# Antibody replacements against a bacterial DUF5615 domain-containing protein

The starting design is an antibody Fv that sits against an arginine-rich face of a bacterial DUF5615 domain-containing protein, mainly through its heavy-chain loops. Nothing was measured in a laboratory: all structures and outcomes come from a predictive model.

Target sequence: MRCLANENFPLSSVHLLRQAGYDVTSIIQEMPGATDHEVLARASREKRIVLTFDRDYGALVYRMRSPVPSGIVLFRFDPQTPEEPAQWLLRVLQQPGLFLEGKFTVIERERVRQRPL

Starting design: VH: QVQLVQSGAEVKKPGSSVKVSCKASGGSMDDYQISWVRQAPGQGLEYLGEVIPFFDAANYNKKFKGRVTITADKSTSTAYMELSSLRSEDTAVYYCARKDFSDVITGENNFYWGQGTMVTVSS VL: DVVMTQSPLSLPVTLGQPASISCRSSQSLVNQNGRTFLNWFQQRPGQSPRRLIYKGSVRASGVPDRFSGSGSGTDFTLKISRVEAEDVGVYYCMQELHHPHTFGQGTKLEIK

Predicted structure:
């Protein structure tokens, strides 16, 4: 699994995911100030799953026919710590039969929902 | 428990507009999308378009571009389809259909249809 | 638009016998991640449609196991292992990969 962490995804969570062995590119580190379209274009080109708190990425792919990344994960909760988004993602990845590729995934504290991209 | 209840039958004159409502019970509109499909008498099914309220986005079949508008009101869990510049060939039953986002934990993947709304266009 | 072609358009079947309906698309219904975007719907006389199969082969909740879907790419089949009286109606395939979404012409299943 290869990821692209959007600007609103905490760097502490990026580091936690990298420590867990995942290939994560961070927009804060590599493309500060990038537009959402530029983020999607890179994620599509590099076949990465976008990690974000911004629901507009789904709308851009769906409405605007923007380049399609490998997947999109939307975190829909207020993190109590900068590590919490990564901790939730790692827990979700333990679910049997779960695939993030080709899907728009919404992670909430009490449920996880998916829609095809 | 999910039900899609559509507004009642309508008789319209050519050149007018019709607005069909589809009230969805059960769940938040952020968790599903609404499509509109019509069926002329004795004919097959034809897709008009859809709205995804979570994305604040709609898609339209280009055959109807400029004549169809699909919207949603999250506060009432109601979707609307408006068709303008009506013609006799628009006489059909209009269905709304709800497709839920899949629930990863329960495995639920649900799809529901409304009861249909007959729209008759005649002079 | 993606053309969906069903065969046969009329299908008289003896009660208790199997039935098979073919659906062919003018374009592949499999995306870059291997997901199939093919649905089967049943419309009983005077009723709204209901979904029988999604993803080409996955039975929707509450659908009897005598219904099954198979196929890949552009060729799909709906099978009913033992036709019952309640199965009378029109069956539609629908693709949802390409916009606009499109339906087949329908297959009218009748008990003879």
């Amino acid at each position: 699994m290869r990821c692209l962490a959007n600007e609103n995804f905490p760097l502490s969570s990026v580091h936690l995911l990298r420590q867990a062995g995942y290939d994560v590119t961070s927009i804060i580190q590599e493309m500060p100030g990038a537009t959402d379209h530029e983020v999607l274009a890179r994620a599509s080109r590099e076949k990465r799953i976008v990690l974000t708190f911004d629901r507009d990425y789904g709308a851009l792919v769906y409405r605007m026919r923007s380049p399609v990344p490998s997947g999109i994960v939307l975190f829909r909760f207020d993190p109590q710590t900068p590590e919490e988004p990564a901790q939730w993602l790692l827990r979700v990845l333990q679910q049997p039969g779960l695939f993030l590729e080709g899907k728009f995934t919404v992670i909430e504290r009490e449920r996880v929902r998916q829609r095809p991209l | 428990q999910v039900q899609l209840v559509q507004s009642g039958a309508e008789v319209k004159k050519p050149g007018s507009s019709v607005k069909v409502s589809c009230k969805a019970s059960g769940g938040s509109m952020d968790d599903y999308q609404i499509s509109w499909v019509r069926q002329a008498p004795g004919q097959g099914l034809e897709y008009l378009g859809e709205v995804i309220p979570f994305f604040d986005a709609a898609n339209y079949n280009k055959k109807f571009k400029g004549r169809v508008t699909i919207t949603a009101d999250k506060s009432t869990s109601t979707a609307y389809m408006e068709l303008s510049s009506l013609r006799s060939e628009d006489t059909a039953v209009y269905y709304c259909a709800r497709k839920d986002f899949s629930d990863v934990i329960t495995g639920e993947n649900n799809f529901y249809w409304g009861q249909g709304t007959m729209v008759t266009v005649s002079s | 638009d993606v053309v969906m072609t069903q065969s046969p358009l009329s299908l008289p079947v003896t009660l208790g016998q199997p039935a098979s309906i073919s659906c062919r698309s003018s374009q592949s219904l499999v995306n870059q991640n291997g997901r199939t975007f093919l649905n089967w719907f049943q419309q009983r006389p005077g009723q709204s449609p209901r979904r029988l199969i999604y993803k080409g082969s996955v039975r929707a909740s509450g659908v009897p196991d005598r219904f099954s879907g198979s196929g890949s790419g552009t060729d799909f089949t709906l099978k009913i292992s033992r036709v019952e009286a309640e199965d009378v109606g029109v069956y539609y395939c629908m693709q949802e990969l390409h916009h606009p979404h499109t339906f087949g012409q329908g297959t009218k299943l009748e008990i003879k």

H: and L: mark the binder's heavy and light chains, each numbered sequentially. Unprefixed residues belong to the target.

In CDR-H2, H:Phe54 and H:Phe55 cover a patch that includes target Tyr62, Leu74 and Phe104. CDR-H3 runs along the strand from Val112 to Arg115, making backbone hydrogen bonds. In CDR-H1, H:Asp30 and H:Asp31 pair with Arg76 and Arg111, while CDR-L1 rests on Pro116.

## Asparagine in place of H:Gln33

What happens when this CDR-H1 amide is shortened by one carbon?

Result: The design scores far below the start, which remains the baseline. The glutamine hydrogen-bonds to target Arg115, and asparagine may be unable to hold that partner. The new complex cannot be modelled reliably, so this explanation is tentative.

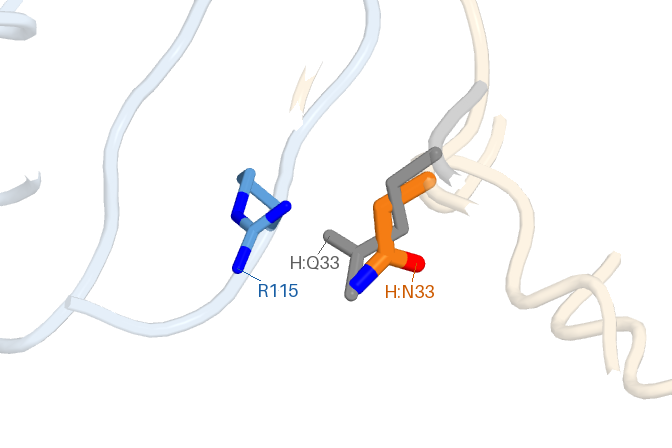
Asparagine in place of H:Gln33 near target Arg115, with the old side chain gray, the new one orange and the target blue. The close-ups each come from a single predicted structure, whose polar contacts are dashed; some don't hold up in repeat predictions, and the text doesn't count them.

## Glutamate in place of H:Ser102

How does a negative charge fare at this CDR-H3 position?

Result: Predicted binding is improved, and the design becomes the baseline. Serine and glutamate make the same backbone hydrogen bond with target Gln114, so direct contacts do not explain the gain. An acid may simply suit this positively charged surface.

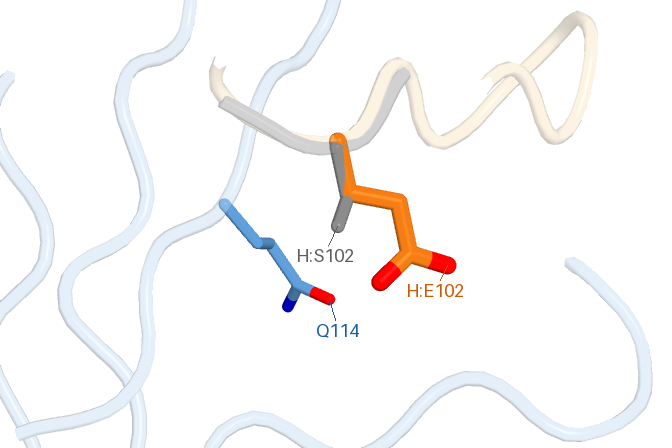
Glutamate in place of H:Ser102, beside target Gln114.

## Tyrosine in place of L:Asn33

What does an aromatic ring do here in CDR-L1?

Result: The calculation favors it, and the tyrosine is carried forward. Asparagine only grazes target Glu101 and Gly102, whereas tyrosine lies against both, plausibly because glycine leaves the loop backbone open to a flat ring. Elsewhere, H:Asp30 gains a salt bridge to Arg55, and both CDR-H2 phenylalanines add contacts.

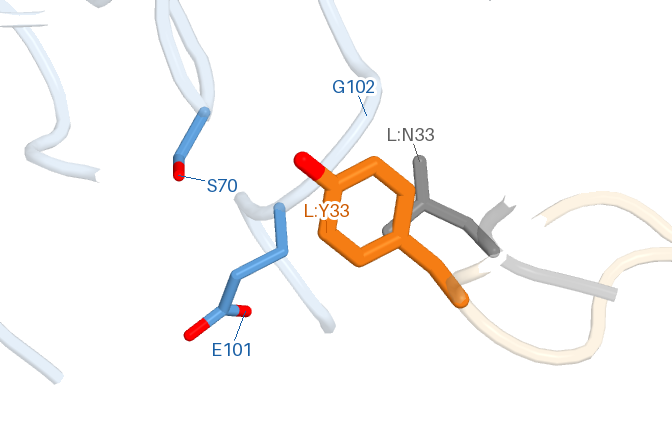
Tyrosine in place of L:Asn33, with target Ser70, Glu101 and Gly102.

## Glutamate in place of H:Phe55

Can an acid stand in for this CDR-H2 ring?

Result: This design is a poorer predicted binder, so the baseline stays. Phenylalanine contacts target Gly58, Tyr62, Phe104 and Arg115. Glutamate forms a salt bridge with Arg115 and a hydrogen bond to the Ala59 backbone, but leaves both aromatic partners. Salt bridges to Arg55 and Arg63 also disappear. The new polar contacts probably cannot repay these losses and the cost of burying a charge.

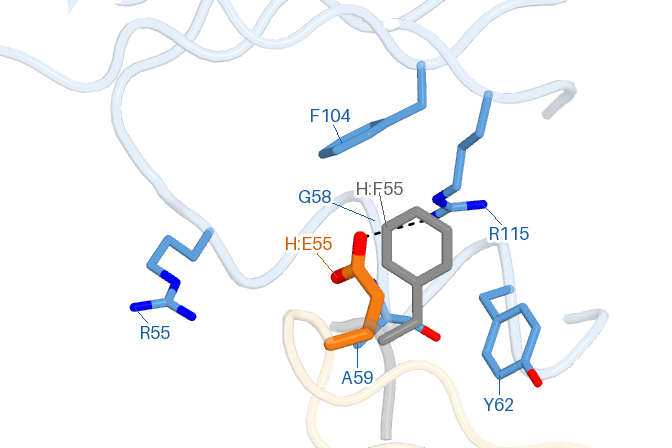
Glutamate in place of H:Phe55, among target Gly58, Ala59, Tyr62, Phe104 and Arg115.

## Lysine in place of H:Asp103 and glycine in place of H:Ile105

What follows when CDR-H3 has one charge reversed and one side chain removed?

Result: Predicted binding is essentially unchanged, and neither replacement is kept. Both original residues brush target Val112, and the aspartate also skims Arg111. Neither new residue makes a lasting contact. These positions seem peripheral, although H:Val104, between them, loses its backbone hydrogen bond to Val112.

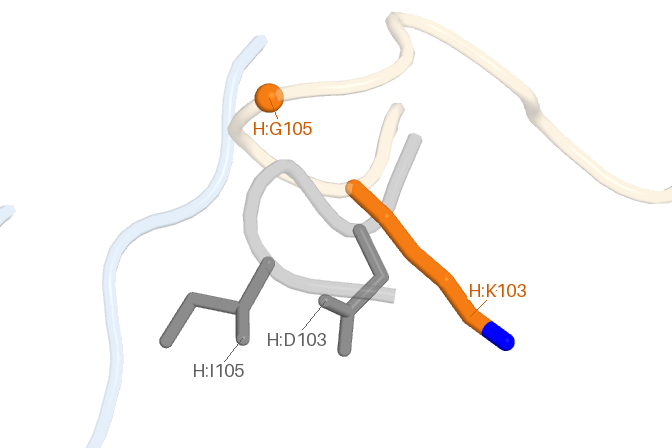
Lysine in place of H:Asp103 and glycine in place of H:Ile105, with the old binder laid onto the new pose.

## Glutamate in place of H:Asp31 and glycine in place of L:Tyr33

How does a longer CDR-H1 acid combine with a glycine in CDR-L1?

Result: The pair is strongly disfavored by the calculation and is dropped. Aspartate forms salt bridges with target Arg111 and Arg113, while glutamate keeps only the first. Glycine gives up the tyrosine's packing on Glu101 and Gly102, and H:Asp56 loses its salt bridge to Arg63. Either replacement could contribute, and this design cannot separate them.

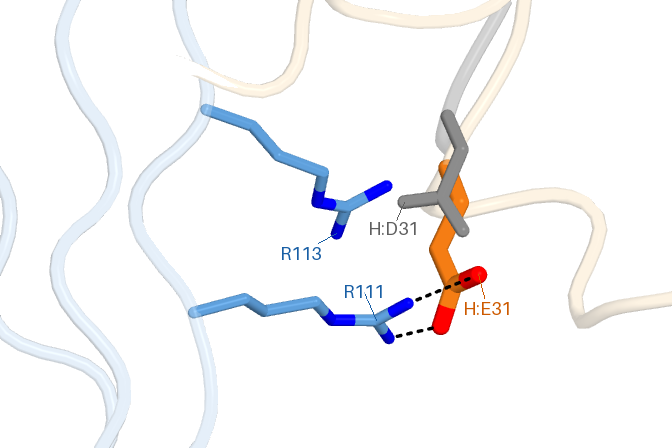
Glutamate in place of H:Asp31, with target Arg111 and Arg113.

## Histidine in place of L:Tyr33

Does a smaller ring serve equally well on this target loop?

Result: Histidine scores below the baseline, so tyrosine stays. Both rings rest on Glu101 and Gly102, and no lost partner accounts for the difference. Tyrosine's broader face may cover the loop more fully.

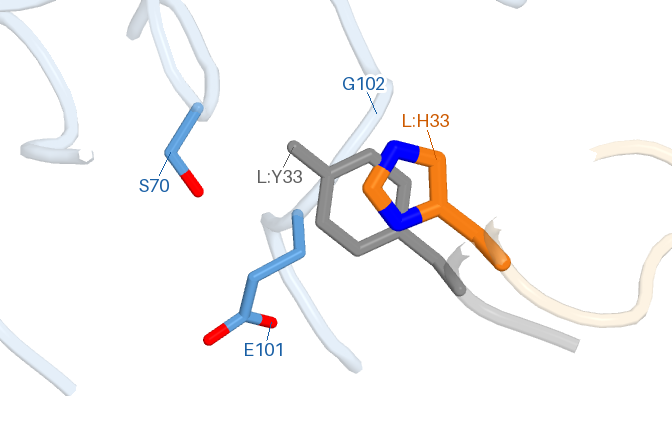
Histidine in place of L:Tyr33, near target Ser70, Glu101 and Gly102.

## Tryptophan in place of H:Glu102

What is the effect of trading this acid for a bulky ring?

Result: Predicted binding is reduced, and glutamate is retained. Tryptophan preserves the backbone hydrogen bond with target Gln114 and adds packing against it, while H:Phe55 loses contact with Arg115. The outcome fits the idea that negative charge is worth more here than added surface.

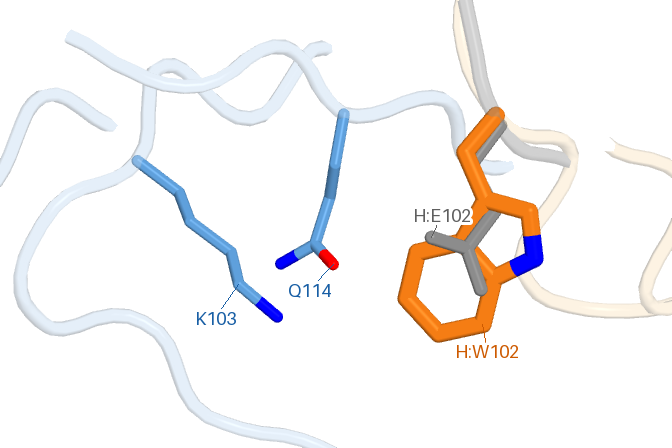
Tryptophan in place of H:Glu102, with target Lys103 and Gln114.

## Leucine in place of H:Val104

How does one extra carbon affect this hydrophobic CDR-H3 contact?

Result: The calculation disfavors leucine, leaving valine in the baseline. Both touch target Leu98, Val112 and Gln114 and hydrogen-bond to the Val112 backbone, so the contacts offer no clear cause. Valine's compact, beta-branched shape may better suit pairing with a strand.

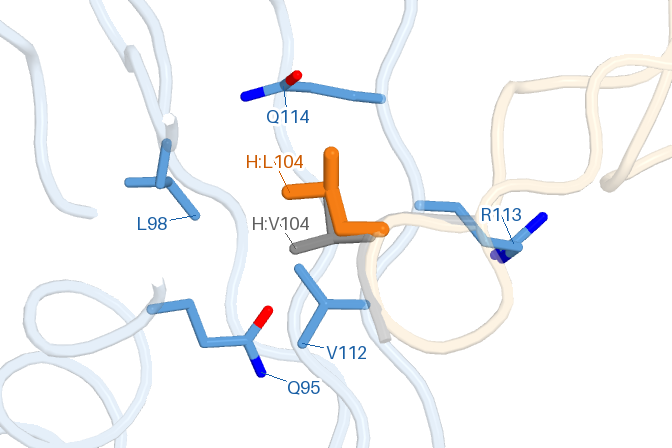
Leucine in place of H:Val104, near target Leu98, Val112 and Gln114.

## Tyrosine in place of H:Phe101

Does adding a hydroxyl to this CDR-H3 ring matter?

Result: The design scores about level with the baseline and is not kept. Either ring leans on target Arg115, and the hydroxyl finds no hydrogen-bond partner on the target, which may be why little changes.

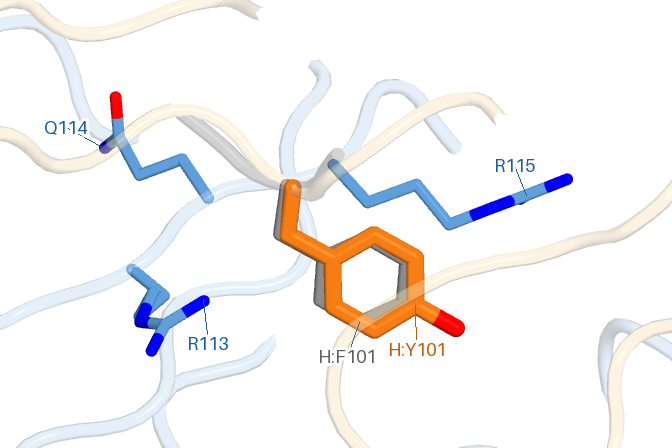
Tyrosine in place of H:Phe101, beside target Arg113, Gln114 and Arg115.

## Serine in place of H:Asp31 and leucine in place of H:Phe55

What happens when an acid becomes neutral and a ring becomes aliphatic?

Result: Predicted binding is about the same, and the baseline stands. Serine still touches target Arg113 but lacks the salt bridges to it and Arg111. Leucine keeps Gly58, Tyr62 and Phe104, exchanging Arg115 for Ala59. Unless the two effects offset each other, this suggests that those salt bridges are dispensable and that H:55 mainly needs hydrophobic bulk.

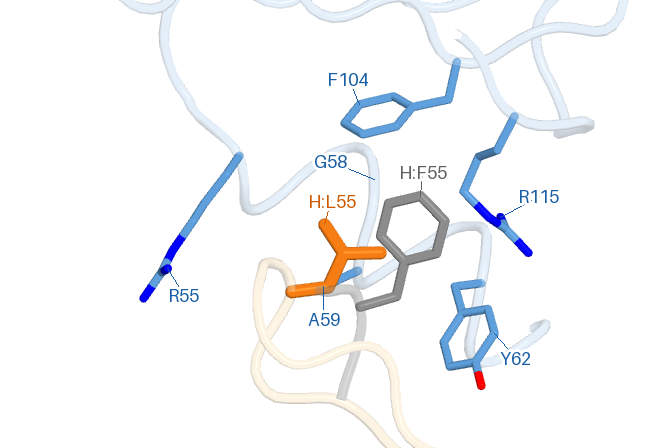
Leucine in place of H:Phe55, among target Gly58, Ala59, Tyr62 and Phe104.

## Glycine in place of H:Asn109

How does the design respond to a more flexible residue late in CDR-H3?

Result: The calculation has no clear preference, and asparagine stays. Neither residue holds a steady contact with the target. Some CDR-H1 and CDR-H2 contacts shift, apparently with little net effect.

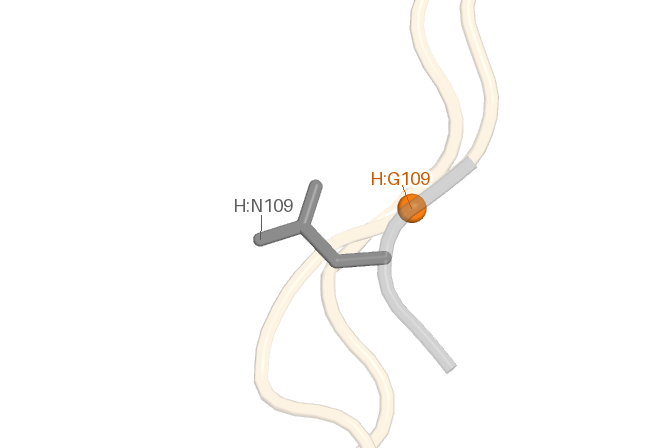
Glycine in place of H:Asn109, with no target residue close enough to draw.

## Tryptophan in place of H:Phe101 and methionine in place of L:Arg35

What comes of enlarging the CDR-H3 ring while removing a CDR-L1 charge?

Result: This design is a better predicted binder, and both replacements enter the baseline. Where phenylalanine contacts only target Arg115, tryptophan spans Phe104, Val106, Arg113, Gln114 and Arg115. The light-chain arginine touches Pro116 but sits near the like-charged Lys103, whereas methionine settles against Gly102 and Lys103. Wider packing and relief of repulsion are both plausible causes, and neither is tested alone.

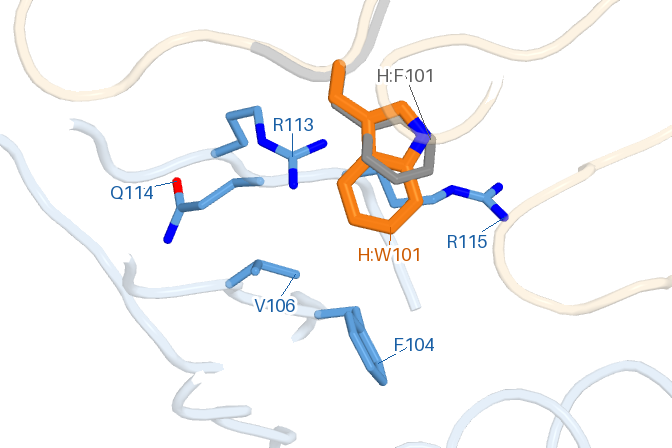
Tryptophan in place of H:Phe101, with target Phe104, Val106, Arg113, Gln114 and Arg115.

## Tyrosine in place of H:Asp31

How does a polar ring compare with an acid beside the target's arginines?

Result: Predicted binding is roughly unchanged, so aspartate remains. Tyrosine gives up the salt bridges to Arg111 and Arg113, but hydrogen-bonds to Arg76 and Glu108 and lies against Val106 and Arg113. H:Asp30 also pairs with Arg76. One set of interactions appears to balance the other.

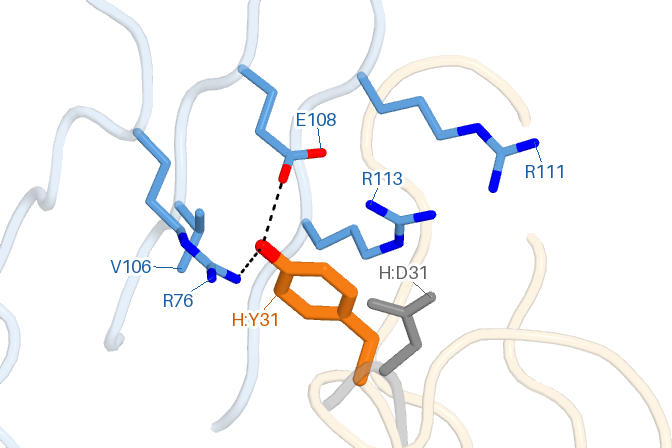
Tyrosine in place of H:Asp31, among target Arg76, Val106, Glu108, Arg111 and Arg113.

## Phenylalanine in place of H:Ile105

What does a larger hydrophobic residue do at the edge of the interface?

Result: It scores close to the baseline and is not carried forward. Isoleucine only skims target Gln95 and Val112, while phenylalanine packs against both. The added contact may be too exposed to count for much.

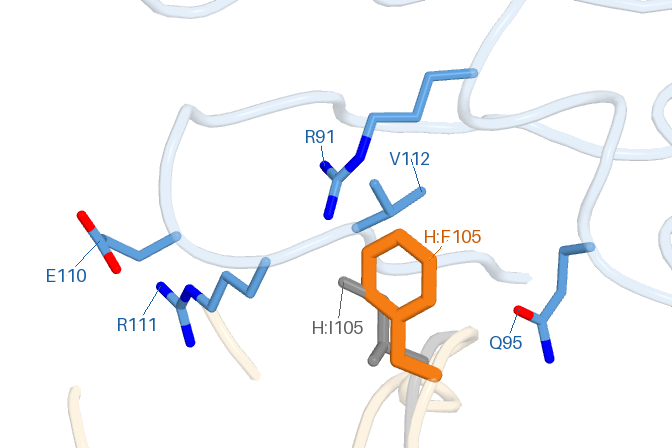
Phenylalanine in place of H:Ile105, near target Gln95 and Val112.

## Aspartate in place of H:Gln33

How does a short acid fare opposite target Arg115?

Result: The design is neither favored nor disfavored, and glutamine stays. In this baseline glutamine hardly reaches Arg115. Aspartate forms a salt bridge with it, but H:Phe54 loses contact with Arg55 and H:Trp101 with Val106. Charge may let aspartate hold a partner that the similarly short asparagine cannot, though the two are compared with different baselines.

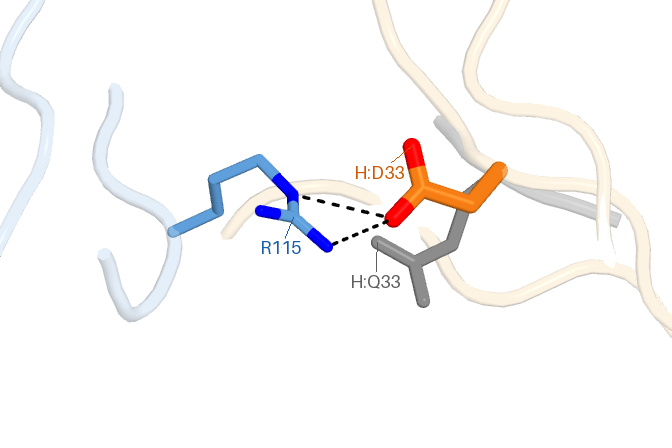
Aspartate in place of H:Gln33, beside target Arg115.

## The final design and what the target wants

The best design carries glutamate in place of H:Ser102, tyrosine in place of L:Asn33, tryptophan in place of H:Phe101 and methionine in place of L:Arg35. It scores far above the start, and its interface is predicted with confidence.

Final design: VH: QVQLVQSGAEVKKPGSSVKVSCKASGGSMDDYQISWVRQAPGQGLEYLGEVIPFFDAANYNKKFKGRVTITADKSTSTAYMELSSLRSEDTAVYYCARKDWEDVITGENNFYWGQGTMVTVSS VL: DVVMTQSPLSLPVTLGQPASISCRSSQSLVNQYGMTFLNWFQQRPGQSPRRLIYKGSVRASGVPDRFSGSGSGTDFTLKISRVEAEDVGVYYCMQELHHPHTFGQGTKLEIK

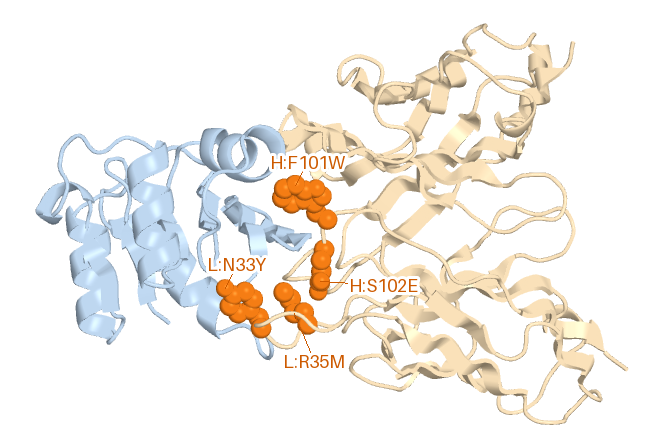
The final complex, with the target pale blue, the binder pale orange and the side chains that differ from the start as orange spheres.

The predictions favor a hydrophobic center with acids around it. H:Phe54 and H:Phe55 cover the patch around target Tyr62, Leu74 and Phe104, and H:55 appears to need a nonpolar side chain. CDR-H3 pairs with the backbone of Val112 and Gln114, doing best with glutamate at H:102 and valine at H:104. Tyrosine is preferred at L:33, over Glu101 and Gly102. Tryptophan at H:101 and neutral methionine at L:35 are favored as a pair.

The calculations argue against glutamate at H:55, tryptophan at H:102, leucine at H:104, a smaller residue at L:33 and asparagine at H:33. Positions H:31, H:103, H:105 and H:109 tolerate some change without predicted gain. Even on this arginine-rich surface, a new salt bridge does not improve predicted binding in the designs where packing is lost along with it.